The target was the Brassicaceae GDSL esterase/lipase At1g06990, possibly a single domain of it: MLIHVIIFMIITTMQFSTTCHAYVINVTNVNVSMFPAILVFGDSTIDTGNNNYIKTYIRANFPPYGCNFPGHNATGRFSNGKLIPDFIASLMGIKDTVPPFLDPHLSDSDIITGVCFASAGSGYDNLTDRATSTLSVDKQADMLRSYVERLSQIVGDEKAASIVSEALVIVSSGTNDFNLNLYDTPSRRQKLGVDGYQSFILSNVHNFVQELYDIGCRKIMVLGLPPVGCLPIQMTMAMQKQNERRCIDKQNSDSQEFNQKLKNSLTEMQSNLTGSVIFYGDIYGALFDMATNPQRYGLKETTRGCCGTGEIELAYLCNALTRICPNPNQYLFWDDIHPSQIAYIVISLSLVEQIFHVLS

The starting design was an 86-residue minibinder: DDDEDDKKIEELQLEIYQLMMEIMKLLEKLAKRQAGGPDDGDPETKKLRKKLMELKAELTKVYDKLAKEVDKEEEEEARRRRRRRR

Co-folded model of the target and the binder:
Amino acid sequence: MLIHVIIFMIITTMQFSTTCHAYVINVTNVNVSMFPAILVFGDSTIDTGNNNYIKTYIRANFPPYGCNFPGHNATGRFSNGKLIPDFIASLMGIKDTVPPFLDPHLSDSDIITGVCFASAGSGYDNLTDRATSTLSVDKQADMLRSYVERLSQIVGDEKAASIVSEALVIVSSGTNDFNLNLYDTPSRRQKLGVDGYQSFILSNVHNFVQELYDIGCRKIMVLGLPPVGCLPIQMTMAMQKQNERRCIDKQNSDSQEFNQKLKNSLTEMQSNLTGSVIFYGDIYGALFDMATNPQRYGLKETTRGCCGTGEIELAYLCNALTRICPNPNQYLFWDDIHPSQIAYIVISLSLVEQIFHVLS
Amino acid sequence: DDDEDDKKIEELQLEIYQLMMEIMKLLEKLAKRQAGGPDDGDPETKKLRKKLMELKAELTKVYDKLAKEVDKEEEEEARRRRRRRR
């Protein structure tokens, strides 16, 4: 098991690069029982299908979404295949795919080993969630309370608290807040400025992480922002010419500034919350390297998604009548904002290493 | 009354969605007309760009209305929490 995981990771990394700059993950001390469950919160980078069960336009439960998912199912995941929670759960030996909490057909074993509470299109700012008709982080925390109650009915109160406290908790959000409220429709920028909005979002991150701790979570990784200026939709909204699409430096700089503030805030929270491990998970580095050094990863397209033109396609604009690229494994993005499955593999391998460095 | 506020927000949500869809379709038309070539001053491209800017301005106005409603709700919720503690 462990040796096969190491060999698979090495082979996969080498196949994405024209040079042997393979990222070597030290997994020699990994035990498949390290976490009894995985509990995930946030936006479309991590929503495994909760939006299928709510009234929203932000849906991906139709082709060509999921065309590379096992069984070719359009599960409501905003990519061609698996997402970060699926890859991390599998690599950590927890489960193969993480189901959405709102699925009415969850088994007891699904509940015991963890579920997804995330909602695609959500953020830390209530404005974001109201603009997209999606589940705020406050509602996701309420769903966690319902999950704990159901878990207690299955395994008893003491075991339920133990599972929740030992679970790997992943929070991935914020991109929608900055895209919608700072860049695309600058209503928050006009009122707060960039630094003011970063502080506002950090306050909401703090409140949400505090609430997860109060419910019983102890092992919490909070992901930072990607290089937002490298997202295809940001290039499109900036009206860049098709032969001159490039990352928007200011938006990437803003992302890095926020990520440093987030890292500092999480360190402070851990020091104040007894028995917790609360840490920053970096996705900026891997995504930025894929965008600027695509040859290392076998990528040929980094400024457009695989679906349609790759410049505007999202949700219903990426549908069964939309042409897709010949090879999604050569595309950094699936649609106008979401990484492809191959990009999520790279991000998830980086995150697993970060988890081991903090928890080993 | 809360029912009146909910209907107002739902109307704003629908309006935002419709404006976003119009903007995306217009961006698709512009992309097709500019498939890798330099931006020329062709009258139809100029007309589409003008319409795009008009739609973006309208989206911003509607989004600002939603932001004000959300801020109002948060202020009311904060006041209710303080009063319940008395």

Two binder helices lay across the site. The first ran from target R130 and S133, past Y57, to a hydrophobic patch around I233, I312 and L317. The second ran from target M239, past N181 and T185, to L127 and the basic residues R130, R188 and K191.

All structures and effects of sequence changes were computed, not measured. Each variant made two replacements in the incumbent, the best design up to that point.

## Variant 1: D39Y and D71W

Binder D39 lay in a loop with no lasting target contact, while D71, on the second helix, formed salt bridges with target R188 and K191. The binder bearing D39Y and D71W was predicted to engage the target less tightly than the incumbent.

Y39 stayed free, and W71 rested against target R188, K191 and L192. Binder E74 exchanged its hydrogen bond to target N126 for a salt bridge with R188. Aromatic packing was probably a poor substitute for charge pairing here.

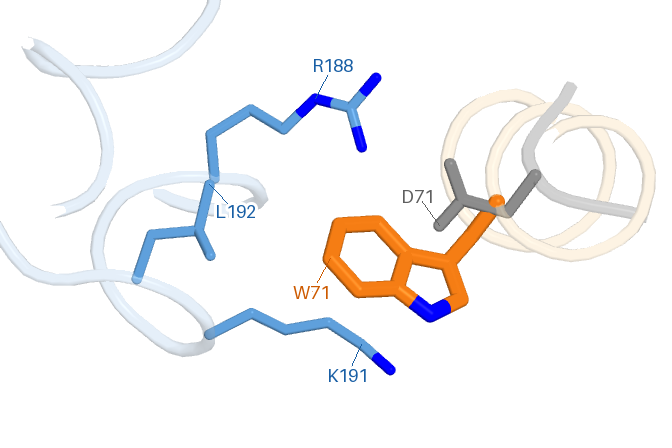
D71W is shown with the old side chain in gray, the new one in orange, and target R188, K191 and L192 in blue. Dashes in these pictures mark polar contacts in a single prediction; some don't hold up in repeat predictions, and the text doesn't count them.

## Variant 2: Y17S and R49Y

On the binder's first helix, Y17 leaned on target Y57; on its second, R49 met target M239. The predicted effect of Y17S and R49Y on binding was negative.

Y49 still met M239, but S17 hardly reached Y57, so lost aromatic packing was the likelier cause.

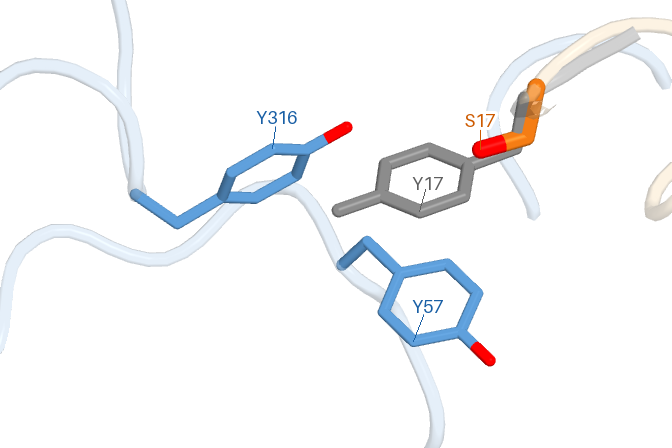
Y17S is shown with target Y57 and Y316.

## Variant 3: Q13E and T60L

Binder Q13, on the first helix, hydrogen-bonded to target S133 and the backbone of R130. T60, on the second, grazed target T185 and P186. When introduced together, Q13E and T60L greatly impaired modelled binding.

E13 lay against R130 without either hydrogen bond, although L60 gained packing with target P186, as did binder M21 with target Y316. Glutamate cannot donate a hydrogen bond as glutamine does, and its charge may have been costly to bury.

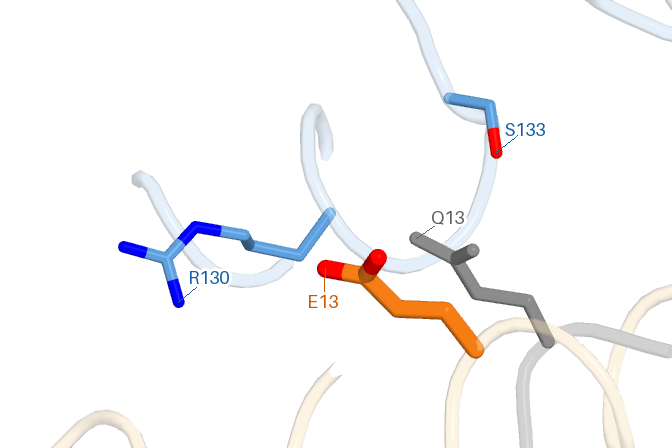
Q13E is shown with target R130 and S133.

## Variant 4: Y17Q and L66D

Binder Y17 contacted target Y57, and L66, on the second helix, nestled among target L127, R130 and A131. In predicted binding, Y17Q and L66D made the binder far inferior to the incumbent.

The binder could not be placed reliably, leaving its new contacts unknown. A carboxylate in leucine's largely nonpolar setting was a plausible cause, perhaps compounded by losing the ring at 17.

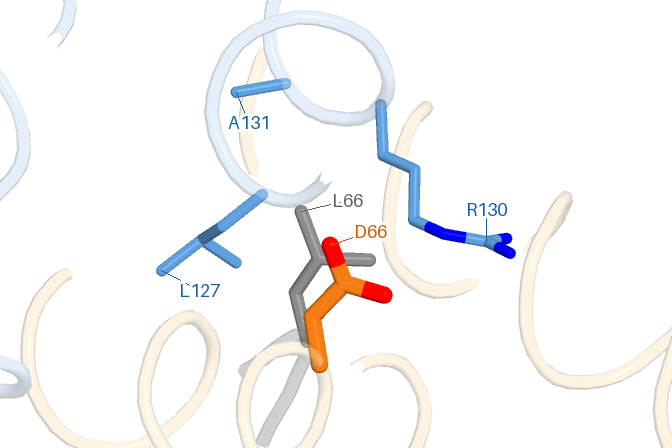
L66D is shown with target L127, R130 and A131.

## Variant 5: K56Y and Y63F

On the binder's second helix, K56 hydrogen-bonded to the backbone of target M237. Y63 sat among target L127, A131, N181 and T185, hydrogen-bonding to N181. The K56Y and Y63F changes were predicted to hurt binding severely.

No dependable arrangement of the complex emerged. Phenylalanine lacks tyrosine's hydroxyl and K56Y removed an amine, so the loss of either hydrogen bond could have contributed.

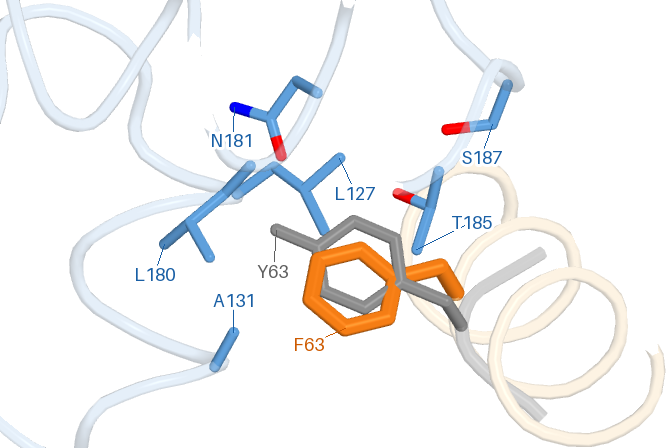
Y63F is shown with target L127, A131, N181 and T185, among others.

## Variant 6: D39Y and V70Y

Binder D39 had no stable partner, whereas V70, on the second helix, fitted against target N126, L127 and R130. With D39Y and V70Y, binding was expected to be much looser than the incumbent's.

The binder's position was too uncertain to assign contacts. Tyrosine may have been too large for the space valine filled.

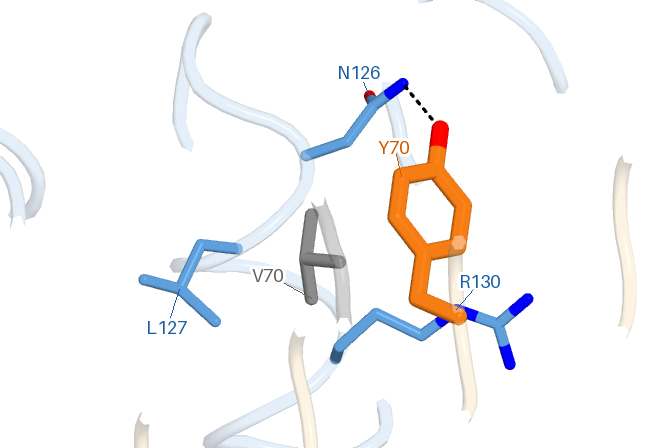
V70Y is shown with target N126, L127 and R130.

## Variant 7: A35R and K68D

Binder A35, in the loop, brushed target Q242, and K68, on the second helix, made no persistent contact. The binder bearing A35R and K68D was predicted to engage the target more tightly, and it became the incumbent.

R35 still only brushed Q242, and D68 just reached target K191, so direct contacts explained little. Exchanging a positive charge for a negative one near a basic patch may have helped.

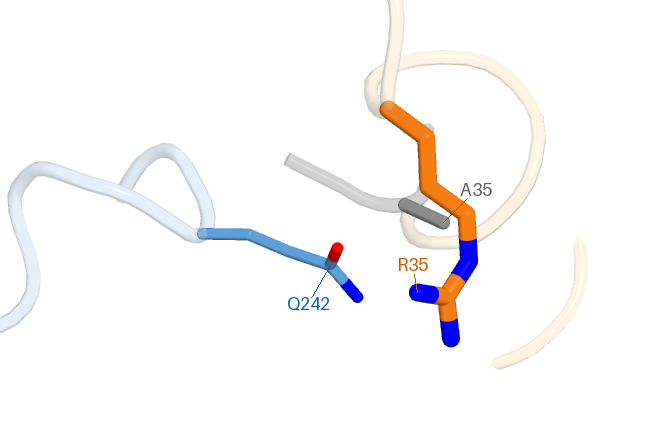
A35R is shown with target Q242.

## Variant 8: L27I and D68H

Binder L27, on the first helix, rested on target T236 and M239, while the newly acquired D68 skimmed target K191. The computed effect of L27I and D68H on binding was strongly negative.

I27 made only glancing contact with target T236, M237 and I312, H68 had no steady partner, and binder A31 came away from target Q242. Isoleucine's branching near the backbone may have spoiled the fit, though removing the acid could also have mattered.

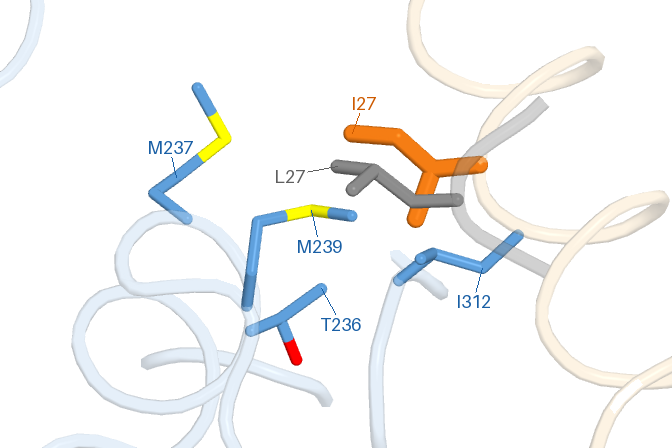
L27I is shown with target T236, M237, M239 and I312.

## Variant 9: Q13A and M24Y

On the binder's first helix, Q13 hydrogen-bonded to target R130 and S133, and M24 covered target I233, I312 and L317. When introduced into this binder, Q13A and M24Y improved predicted binding, and both were carried forward.

A13 tucked against target A131, and Y24 kept methionine's partners. Binder D6 gained a salt bridge with target R130, and binder T60 settled onto target P186. The ring may have filled the hydrophobic patch better, or alanine may have allowed a closer approach. The glutamine's hydrogen bonds were dispensable here, suggesting that their loss alone did not explain variant 3.

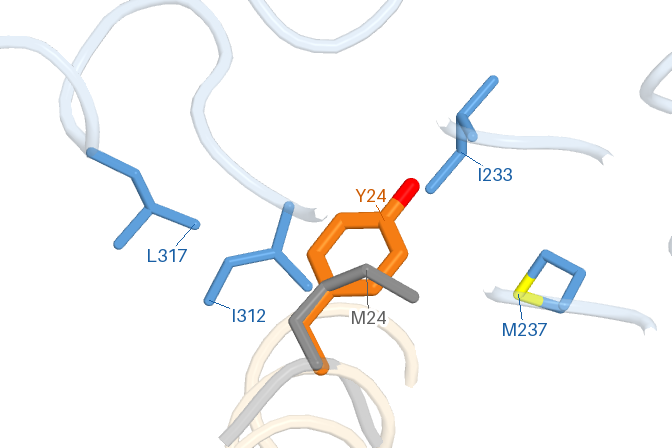
M24Y is shown with target I233, M237, I312 and L317.

## Variant 10: Y17H and A67E

Binder Y17 touched target Y57, and A67, on the second helix, touched target L127. In modelled binding, Y17H and A67E left the binder roughly on par with the incumbent, which was retained.

H17 preserved the Y57 contact. E67 lay against target L127 and S187 and formed salt bridges with R188 and K191. Either both replacements were tolerated, or a gain at one offset a loss at the other.

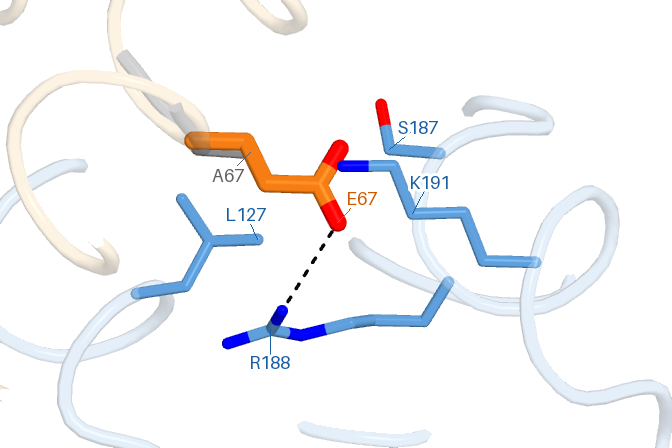
A67E is shown with target L127, S187, R188 and K191.

## Variant 11: T60W and Y63T

Binder T60 met target P186, while Y63 spanned target L127, A131, T185 and S187 and hydrogen-bonded to N181. The T60W and Y63T changes hurt predicted binding.

W60 covered T185 and P186, but T63 lost the hydrogen bond and scarcely reached L127, T185 and S187. Threonine probably left a gap that the nearby tryptophan could not make up for.

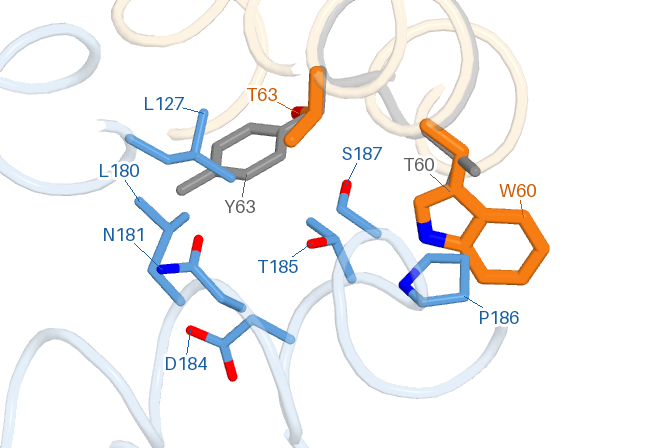
Y63T and T60W are shown with target residues including L127, N181, T185, P186 and S187.

## Variant 12: L52Q and T60G

On the binder's second helix, L52 now only grazed target M239, and T60 rested on target P186. With L52Q and T60G, binding was expected to be looser than the incumbent's.

Q52 remained marginal, and G60 lost contact with the target. Glycine may have cost both packing and helix stability.

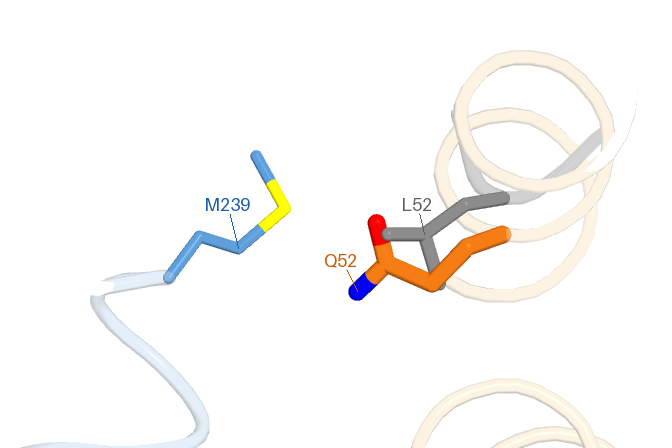
L52Q is shown with target M239.

## Variant 13: L52F and Y63R

Binder L52 lightly touched target M239, and Y63 occupied the space between target L127 and N181. The binder bearing L52F and Y63R was predicted to engage the target far less tightly than the incumbent.

F52 packed against target M237 and M239. R63 met target L180 and hydrogen-bonded to N181 and T185, but left L127 and A131. Binder Y24 also lost target I233, and binder L66 lost target R130. Hydrogen bonds apparently could not replace the ring's fit.

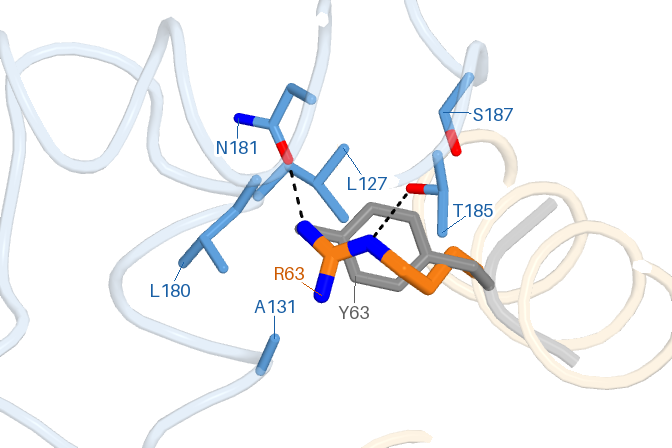
Y63R is shown with target L127, A131, L180, N181, T185 and S187.

## What the predictions favored

The best design was variant 9, which carried Q13A, M24Y, A35R and K68D and was predicted to bind far better than the start: DDDEDDKKIEELALEIYQLMMEIYKLLEKLAKRQRGGPDDGDPETKKLRKKLMELKAELTKVYDKLADEVDKEEEEEARRRRRRRR

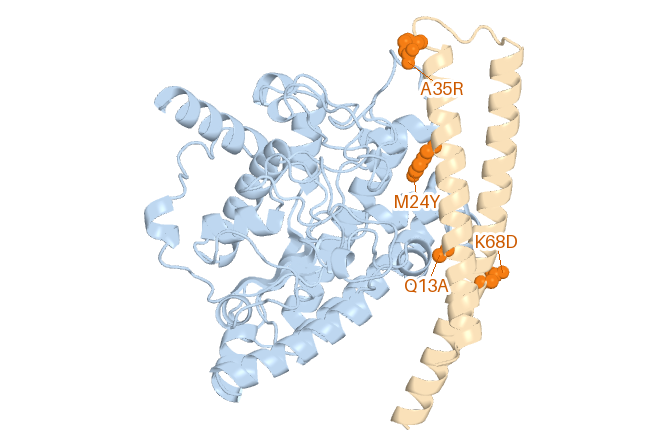
The final complex is shown with the target in pale blue, the binder in pale orange, and side chains that differ from the start as orange spheres.

Because replacements came in pairs, preferences at single positions remained inferences. On the binder's first helix, the predictions favored alanine at 13 together with tyrosine at 24, over target I233, I312 and L317. They also favored a ring at 17 against target Y57, and leucine at 27.

On the second helix, they favored tyrosine at 63, which combined packing with a hydrogen bond to target N181. Threonine suited position 60, and modest aliphatic side chains at 66 and 70 suited target L127 and R130. Acids complemented the basic surface: in the final complex, binder D68 paired with target K191, D71 with R188, and D6 and E73 with R130.

The predictions disfavored designs with an acid at 13 or 66, serine or glutamine at 17, isoleucine at 27, glycine at 60, a bulky ring at 70 or 71, or any of the tested substitutes for Y63.